# Mutations at a nanobody's interface with a bacterial VRR-NUC domain-containing protein

The nanobody covered a largely helical surface of its target, a bacterial VRR-NUC domain-containing protein, where exposed leucine, isoleucine and tyrosine side chains lay among polar residues. All structures and outcomes here were computed rather than measured, so real binding may differ.

Target sequence: MSVPIIPTEHQEQSLVIQYCNLRKIPIFHIPNGSYKSLTARIKSKKEGLKAGVPDLMIPVAKGNYHGLFIEMKRVKNSKVSVQQLKWIELLNKQGYKAIVCYGSSAAIKEIEEYIKEK

Starting nanobody: QWQLVESGGGLVQAGGSLRLSCTASGFTLSNWVSGWYRQTAGNEREWVAAIFPDGRTYYADSVKGRFTISRDNAKNTVYLQMNSLKPEDTAVYYCAAIIRVGGNRFKFDTYWGQGTPVTVSS

Modelled complex:
């Protein structure tokens, strides 16, 4: 038996975006990662890149929420950083729904519930 | 040159079944999220079902329990098995794939087939 394949965070995020595109649910990616070169990292921070900002935003108001932010994590061997938790707390306090999702299945379930029932 | 070609549409009585097929050429269908839409005259296309590269499936509430999406990777073909058909399922059914475009890793576009008409009579 081979070792189970656990998708990368990038693979999971790509599947969520593809799903939303198929479903015609508005979604965009928020750059928040590191770059390989020092020059790119410096430029990105000067342009306002912030560590810990959630990866995905669905700009659709539902109920009392102004929109949905999703922090994408792998199903296994992943941690939510202090910076990520601080951003999630801030966003929830400001009337957004901000959640952590472990894998694309969890994220898609939350998106469907948000769009349909919340 | 790549294409999506649907087949299997037709006329069926309410309660009946049909199986739609969509064969891709020029690209590997199982690398992308793909699925089915349907369209009635004067309306926008309505999403019906999706299948992921890893085989996970998702359905619109209106068809859940009645329709099944599946894929045969060897034939580069996605299917829609439609059971317990109702007159409101009457539409042109379109196959779709979400393909990455350009150099942007998170930019995707929807690629469509030509459509196959399905009529469900009472």
């Amino acid at each position: 038996m081979s070792v189970p394949i656990i998708p990368t965070e990038h693979q999971e995020q790509s599947l969520v975006i593809q799903y939303c595109n198929l479903r015609k649910i508005p979604i965009f990616h928020i750059p928040n990662g590191s770059y390989k070169s020092l020059t790119a990292r410096i430029k990105s921070k000067k342009e306002g890149l912030k560590a810990g900002v959630p990866d995905l935003m669905i700009p659709v108001a539902k109920g009392n929420y102004h929109g949905l932010f999703i922090e994408m994590k792998r199903v296994k061997n992943s941690k939510v950083s202090v910076q990520q938790l601080k951003w999630i707390e801030l966003l929830n306090k400001q009337g957004y729904k901000a959640i952590v999702c472990y894998g694309s299945s969890a994220a898609i379930k939350e998106i469907e519930e948000y769009i349909k029932e919340k | 040159q790549w294409q999506l070609v649907e087949s299997g549409g037709g006329l069926v009585q309410a309660g009946g079944s049909l199986r739609l097929s969509c064969t891709a050429s020029g690209f590997t269908l199982s690398n992308w999220v793909s699925g089915w839409y349907r369209q009635t005259a004067g309306n926008e296309r309505e999403w019906v079902a999706a299948i992921f590269p890893d085989g996970r499936t998702y359905y619109a509430d209106s068809v859940k329990g009645r329709f099944t999406i599946s894929r045969d990777n060897a034939k580069n073909t996605v299917y829609l098995q439609m059971n317990s058909l109702k007159p409101e399922d009457t539409a042109v059914y379109y196959c779709a794939a979400i393909i990455r475009v350009g150099g942007n890793r998170f930019k995707f576009d929807t690629y469509w087939g030509q459509g196959t008409p399905v009529t469900v009579s009472s």

Residues are numbered sequentially along each chain, not by an antibody scheme. All three binding loops (CDR1, CDR2 and CDR3) and part of the framework met the target. At each step, a script mutated the parent, meaning the best design so far, and the variant was compared with it.

## Step 1: Serine in place of Tyr58, valine in place of Phe106

Tyr58 in CDR2 rested on target Tyr19 and Ile108, while Phe106 in CDR3 lay against target His10, Gln13, Ile17 and His29. The variant ranked far lower and could not be placed reliably. Shrinking both aromatic residues probably removed too much packing surface.

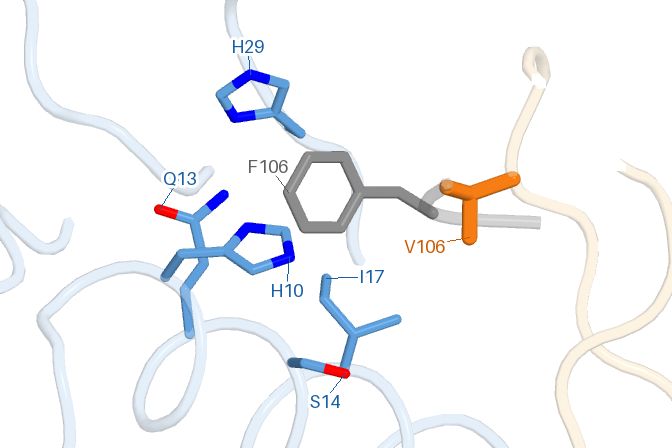
Valine (orange) in place of Phe106 (gray), with target residues including Gln13, Ile17 and His29 (blue). Dashes in these pictures mark polar contacts in a single prediction; only those that persist from model to model count as bonds in the text.

## Step 2: Leucine in place of both Arg56 and Tyr58

In CDR2, Arg56 hydrogen-bonded to target Ser104 and Ser105, and Tyr58 covered target Tyr19 and Ile108. These mutations were predicted to impair binding severely, and no dependable pose emerged. Leucine offers neither side-chain hydrogen bonds nor a flat ring, and either loss may have mattered.

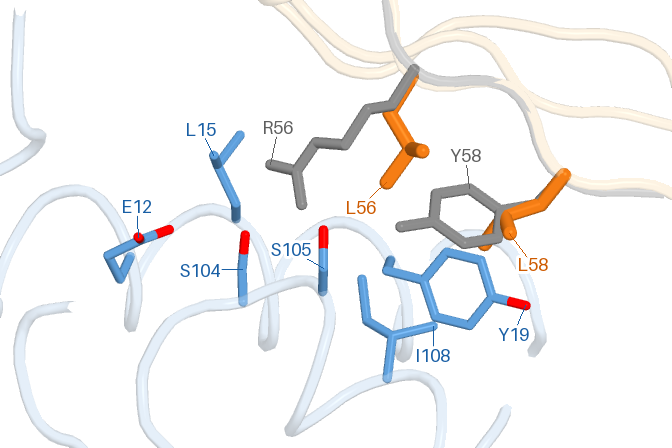
Leucines in place of Arg56 and Tyr58, overlaid on the parent's pose, with target Tyr19, Ser104 and Ser105.

## Step 3: Isoleucine in place of Phe52, threonine in place of Pro53

Both CDR2 residues touched target Leu15, and Phe52 also reached target Tyr19 and Ile108. The variant ranked higher and became the parent. Both new residues met target Leu15, while binder Val33 gained a contact with target Leu22 that framework Trp47 lost. The contacts alone did not explain the gain, although removing a bulky ring and a rigid proline may have let the loop settle.

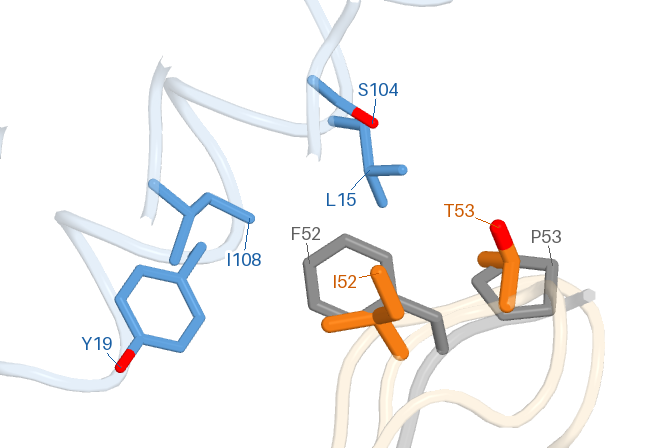
Isoleucine and threonine in place of Phe52 and Pro53, with target Leu15 and Tyr19.

## Step 4: Tryptophan in place of Val33, isoleucine in place of Tyr58

Val33 in CDR1 lay against target Gln18 and Leu22, with a backbone hydrogen bond to the glutamine. Tyr58 still covered target Tyr19 and Ile108. The pair was predicted to be strongly deleterious, leaving the pose uncertain. Tryptophan may have crowded the helix, and isoleucine may have replaced the ring poorly.

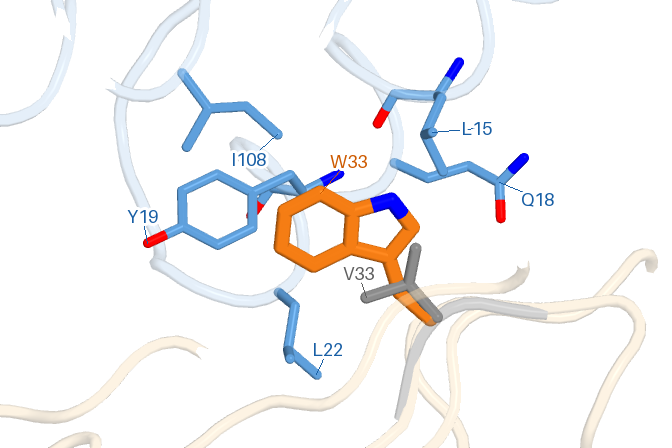
Tryptophan in place of Val33, overlaid on the parent's pose, with target Gln18 and Leu22.

## Step 5: Histidine in place of Ile98, tyrosine in place of Phe108

In CDR3, Ile98 contacted target Gln18, Asn21 and Leu22, and Phe108 contacted target Ile17 and Gln18. This design ranked far below the parent and had no convincing placement. Both mutations added polar groups, which could have been costly to bury against the helix.

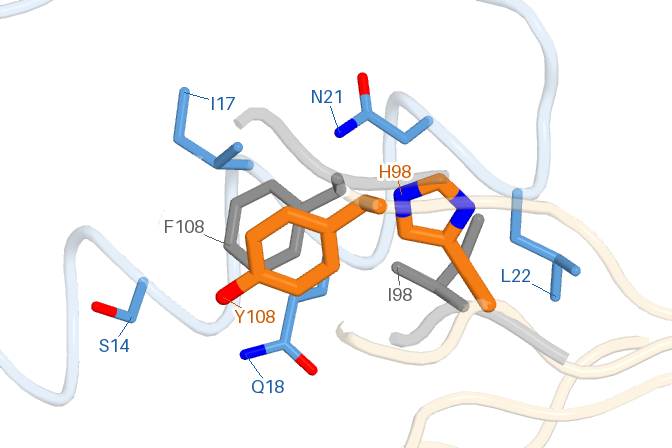
Histidine and tyrosine in place of Ile98 and Phe108, with target Ile17, Gln18 and Leu22.

## Step 6: Histidine in place of Trp32, isoleucine in place of Tyr58

Trp32 in CDR1 only grazed target Gln18, whereas Tyr58 sat against target Tyr19 and Ile108. Binding was predicted to be greatly impaired, with no reliable pose. Every replacement of Tyr58 had now fared badly, suggesting a need for its ring, although another mutation always accompanied it.

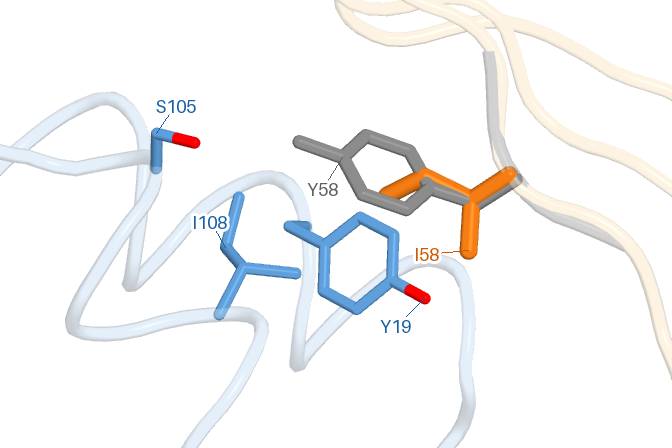
Isoleucine in place of Tyr58, overlaid on the parent's pose, with target Tyr19 and Ile108.

## Step 7: Threonine in place of Val33, valine in place of Ile98

Binder Val33 and Ile98 shared target Gln18 and Leu22, with Ile98 also touching target Asn21. The mutations were predicted to be beneficial and were carried forward. Those contacts persisted, and Thr33 added a side-chain hydrogen bond to target Gln18 alongside the backbone one. Threonine supplies a hydroxyl within valine's shape, and either this or the smaller Val98 may have improved the fit.

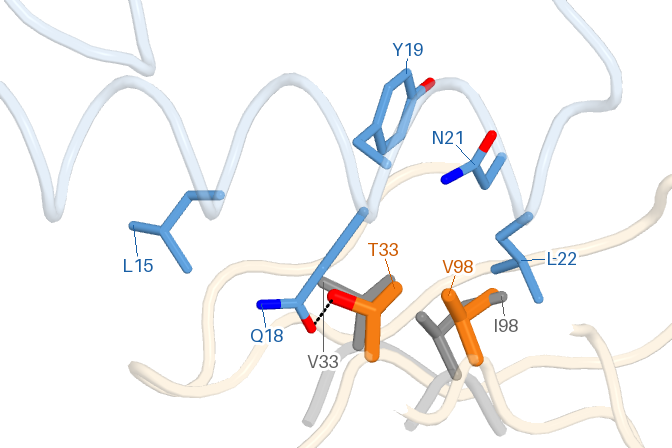
Threonine and valine in place of Val33 and Ile98, with target Gln18, Asn21 and Leu22.

## Step 8: Leucine in place of Ile52, glutamine in place of Arg105

Binder Ile52 now only brushed target Tyr19, and Arg105 in CDR3 leaned on target His10. The resulting design ranked higher and replaced the parent. Leu52 packed against target Tyr19, while Gln105 lightly touched target His10 and Ser14. Leucine branches farther from the backbone and perhaps fitted the tyrosine better, but its effect was not isolated.

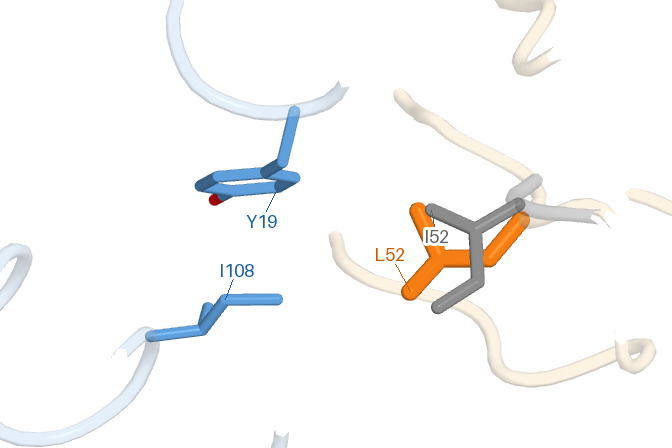
Leucine in place of Ile52, with target Tyr19 and Ile108.

## Step 9: Histidine in place of Thr53, serine in place of Phe108

Binder Thr53 skimmed target Leu15 and Gln18, and Phe108 covered target Ile17 and Gln18. The variant ranked lower. His53 met target Leu15, but Ser108 merely grazed target Lys24, and binder Phe106 lost target Ser14, Ile17 and His29. New contacts, including a salt bridge from binder Arg56 to target Glu12, apparently could not offset the lost CDR3 packing.

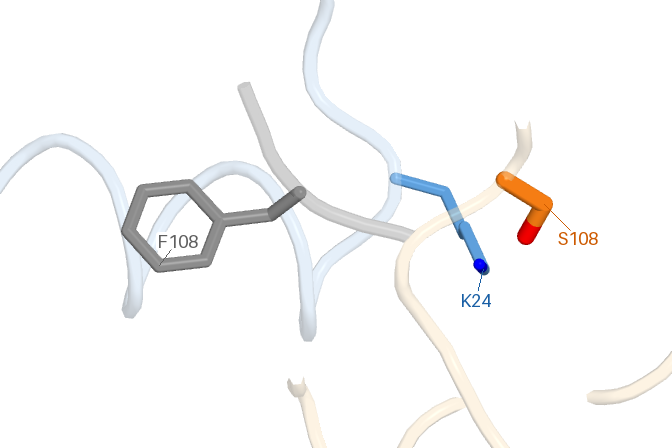
Serine in place of Phe108, with target Lys24 and the parent overlaid on the new pose.

## Step 10: Alanine in place of Val98, valine in place of Thr110

In CDR3, Val98 contacted target Gln18, Asn21 and Leu22, while Thr110 scarcely reached that asparagine. The change was predicted to be neutral and was not kept. Ala98 lost target Asn21, and Val110 remained peripheral. Binder Phe108 gained target Lys24, Ile25 and Pro26, possibly balancing reduced packing by binder Tyr37 and Phe106.

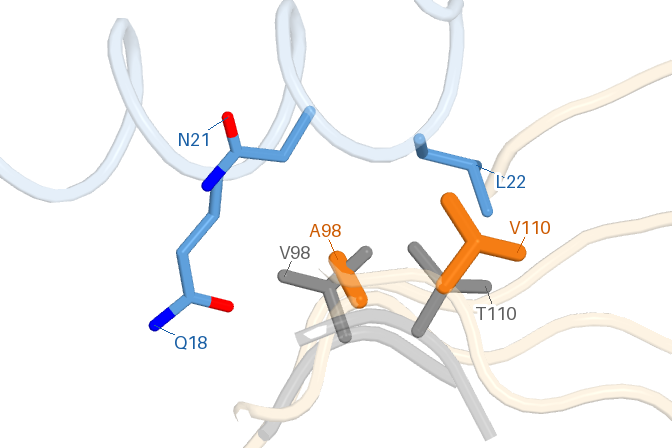
Alanine and valine in place of Val98 and Thr110, with target Gln18, Asn21 and Leu22.

## Step 11: Leucine in place of Gly35, phenylalanine in place of Thr53

Gly35 in CDR1 lay just within reach of target Leu22, as Thr53 did of target Leu15 and Gln18. Enlarging both was predicted to be highly deleterious, and the pose became uncertain. Their light contacts may not have signified room for bulky side chains.

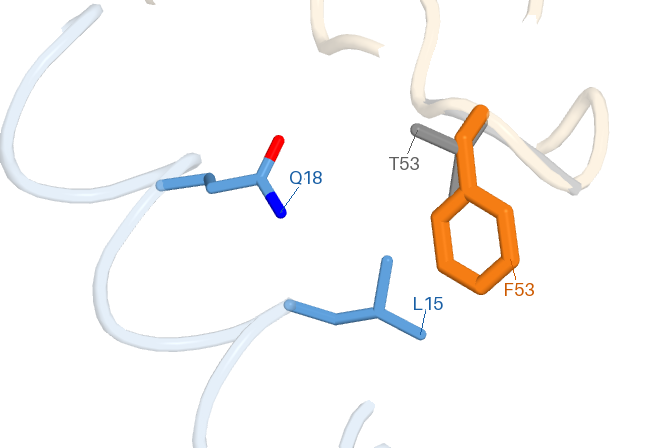
Phenylalanine in place of Thr53, overlaid on the parent's pose, with target Leu15 and Gln18.

## Step 12: Tryptophan in place of Val98, isoleucine in place of Phe106

Binder Val98 sat against target Gln18, Asn21 and Leu22, and Phe106 spanned target Gln13, Ser14, Ile17 and His29. The variant ranked much lower, without a trustworthy pose. Tryptophan may have overfilled its site, while isoleucine may have covered less than the ring had.

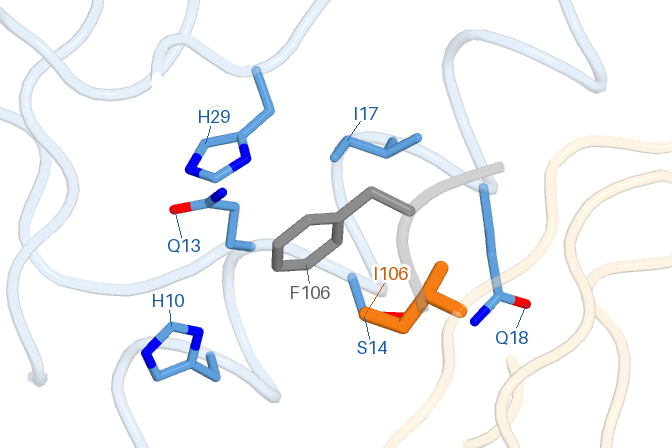
Isoleucine in place of Phe106, overlaid on the parent's pose, with target Gln13, Ile17 and His29.

## Step 13: Phenylalanine in place of Leu52, lysine in place of Asp54

In CDR2, Leu52 rested on target Tyr19 and Asp54 brushed target Leu15. The pair was predicted to impair binding sharply, and no clear placement resulted. Phe52 had been accommodated in the starting design, so the charge reversal may have contributed, though the surrounding loop had since changed.

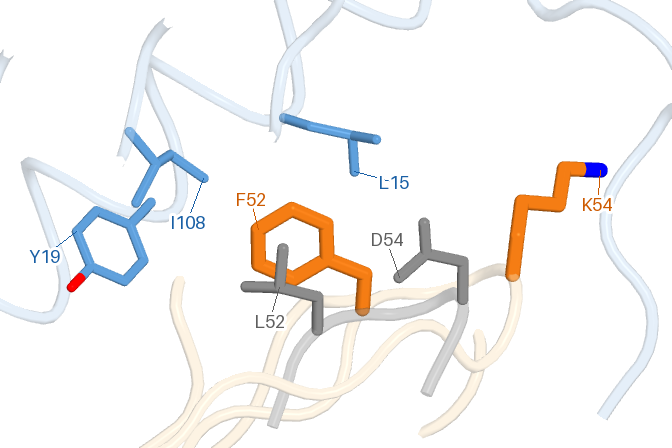
Phenylalanine and lysine in place of Leu52 and Asp54, with target Leu15 and Tyr19.

## Step 14: Glutamate in place of Arg56, arginine in place of Phe106

Binder Arg56 hydrogen-bonded to target Ser104, and Phe106 occupied the patch around target Ile17 and His29. This combination ranked far lower and left the pose unresolved. Glutamate cannot donate arginine's hydrogen bond, and a charged side chain probably suited the phenylalanine's site poorly.

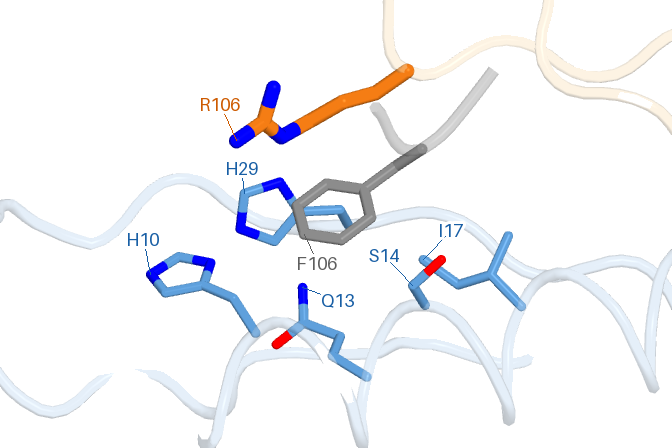
Arginine in place of Phe106, overlaid on the parent's pose, with target Ile17 and His29.

## Step 15: Phenylalanine in place of Thr33, arginine in place of Ala50

Binder Thr33 hydrogen-bonded to target Gln18 and touched target Leu22, while Ala50 in CDR2 abutted target Tyr19. A strongly deleterious effect was predicted, with no dependable pose. Large side chains at these close approaches likely held the nanobody away from the helix.

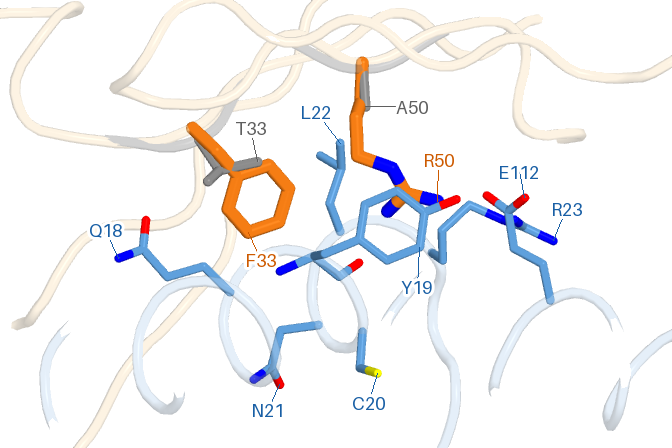
Phenylalanine and arginine in place of Thr33 and Ala50, overlaid on the parent's pose, with target Gln18 and Tyr19.

## Step 16: Valine in place of Thr33, lysine in place of Asp109

Binder Thr33 made both backbone and side-chain hydrogen bonds to target Gln18, whereas Asp109 in CDR3 had no consistent target contact. The variant ranked about level with the parent, which was retained. Val33 kept the packing and backbone bond, and Lys109 found no steady partner. The hydroxyl's bond therefore seemed dispensable, although new packing by binder Thr53 and Gln105 may have compensated.

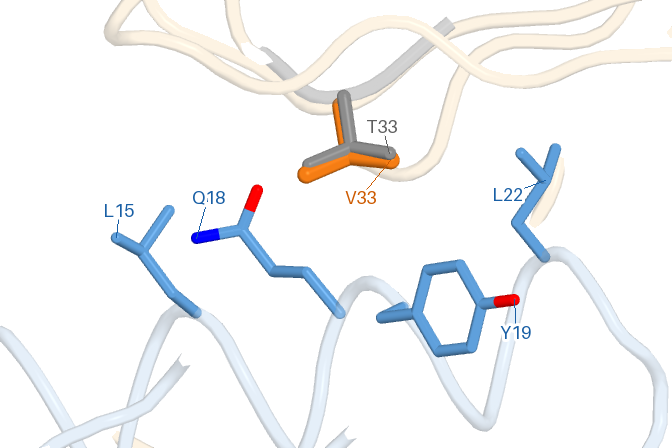
Valine in place of Thr33, with target Gln18 and Leu22.

## Step 17: Leucine in place of Phe106, asparagine in place of Phe108

Together, these CDR3 rings covered target Gln13, Ser14, Ile17, Gln18 and His29. Replacing them was predicted to impair binding. Leu106 made no lasting contact, and Asn108 only grazed target Asn21. Binder Thr53 gained hydrogen bonds to target Gln18 as Thr33 lost its backbone bond. Again, new polar contacts appeared insufficient to replace aromatic packing.

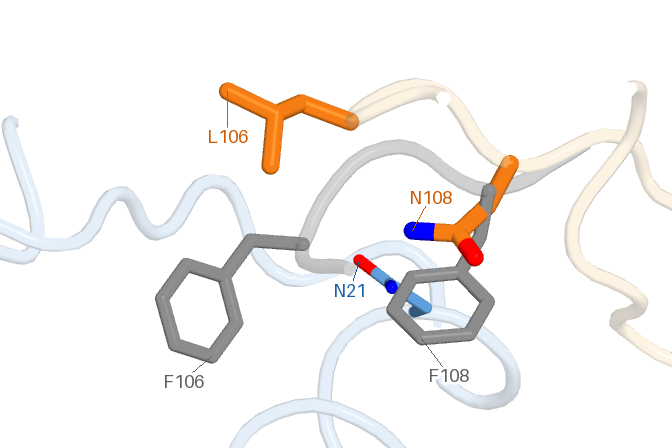
Leucine and asparagine in place of Phe106 and Phe108, with target Asn21 and the parent overlaid on the new pose.

## Step 18: Phenylalanine in place of Gly35, isoleucine in place of Leu52

Binder Gly35 lightly touched target Leu22, and Leu52 lay on target Tyr19. The design ranked far lower and could not be positioned with confidence. Because earlier parents had tolerated Ile52, crowding by Phe35 was the likelier cause.

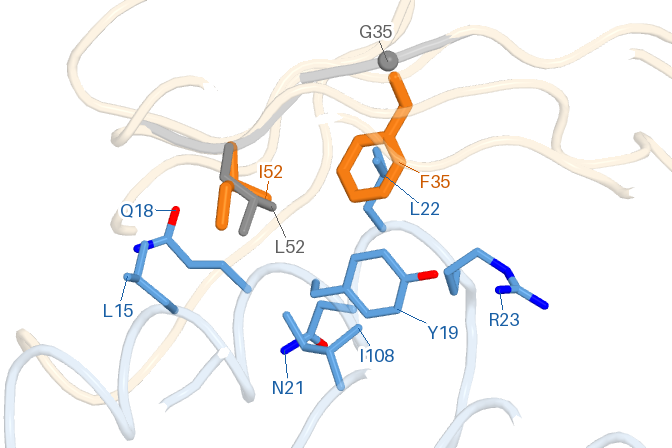
Phenylalanine and isoleucine in place of Gly35 and Leu52, overlaid on the parent's pose, with target Tyr19 and Leu22.

## Step 19: Phenylalanine in place of Ala50, tyrosine in place of Ala96

Binder Ala50 contacted target Tyr19, and Ala96 in CDR3 just reached target Leu22. The mutations were predicted to be severely deleterious. The nanobody adopted a different pose, with both rings on target Leu85 and Phe50 also on target Val80. The original interface presumably lacked room for the pair.

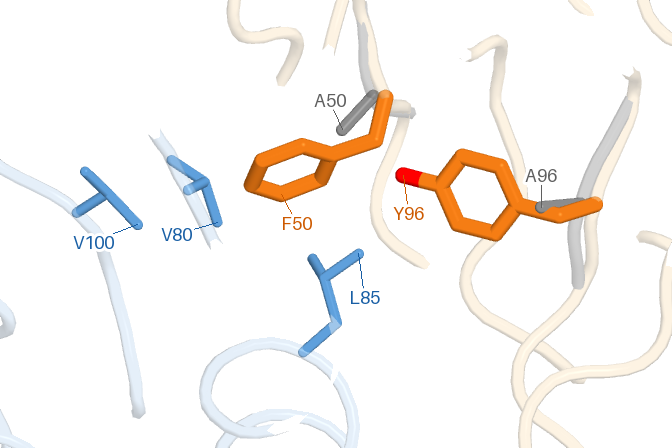
Phenylalanine and tyrosine in place of Ala50 and Ala96, with target Val80 and Leu85 and the parent overlaid on the new pose.

## The final design and what the predictions favored

The best design arose at step 8 and carried Thr33, Leu52, Thr53, Val98 and Gln105. It ranked far higher than the start, and its interface was predicted with moderate confidence.

Final sequence: QWQLVESGGGLVQAGGSLRLSCTASGFTLSNWTSGWYRQTAGNEREWVAAILTDGRTYYADSVKGRFTISRDNAKNTVYLQMNSLKPEDTAVYYCAAVIRVGGNQFKFDTYWGQGTPVTVSS

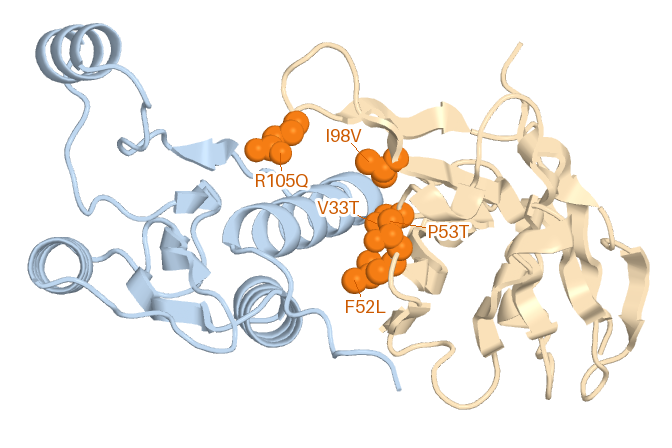
The final complex, with the target pale blue, the binder pale orange and the mutated side chains as orange spheres.

Because mutations came in pairs, preferences at single positions remained inferences. The predictions favored aromatic residues on either side of the interface: binder Tyr58 on target Tyr19 and Ile108, and binder Phe106 and Phe108 around target Ile17. Between them, they favored compact binder side chains against target Gln18, Tyr19 and Leu22: threonine or valine at 33, alanine at 50, leucine at 52, and valine or perhaps alanine at 98.

Polar contacts completed the modelled interface. Binder Arg56 hydrogen-bonded to target Ser104, framework Tyr37 bonded to the backbone of target Leu22, and framework Asp61 formed a salt bridge with target Lys116, although neither framework residue was varied. The predictions disfavored bulky replacements at binder positions 33, 35, 50, 96 and 98, and the exchange of Tyr58, Phe106 or Phe108 for smaller or more polar residues.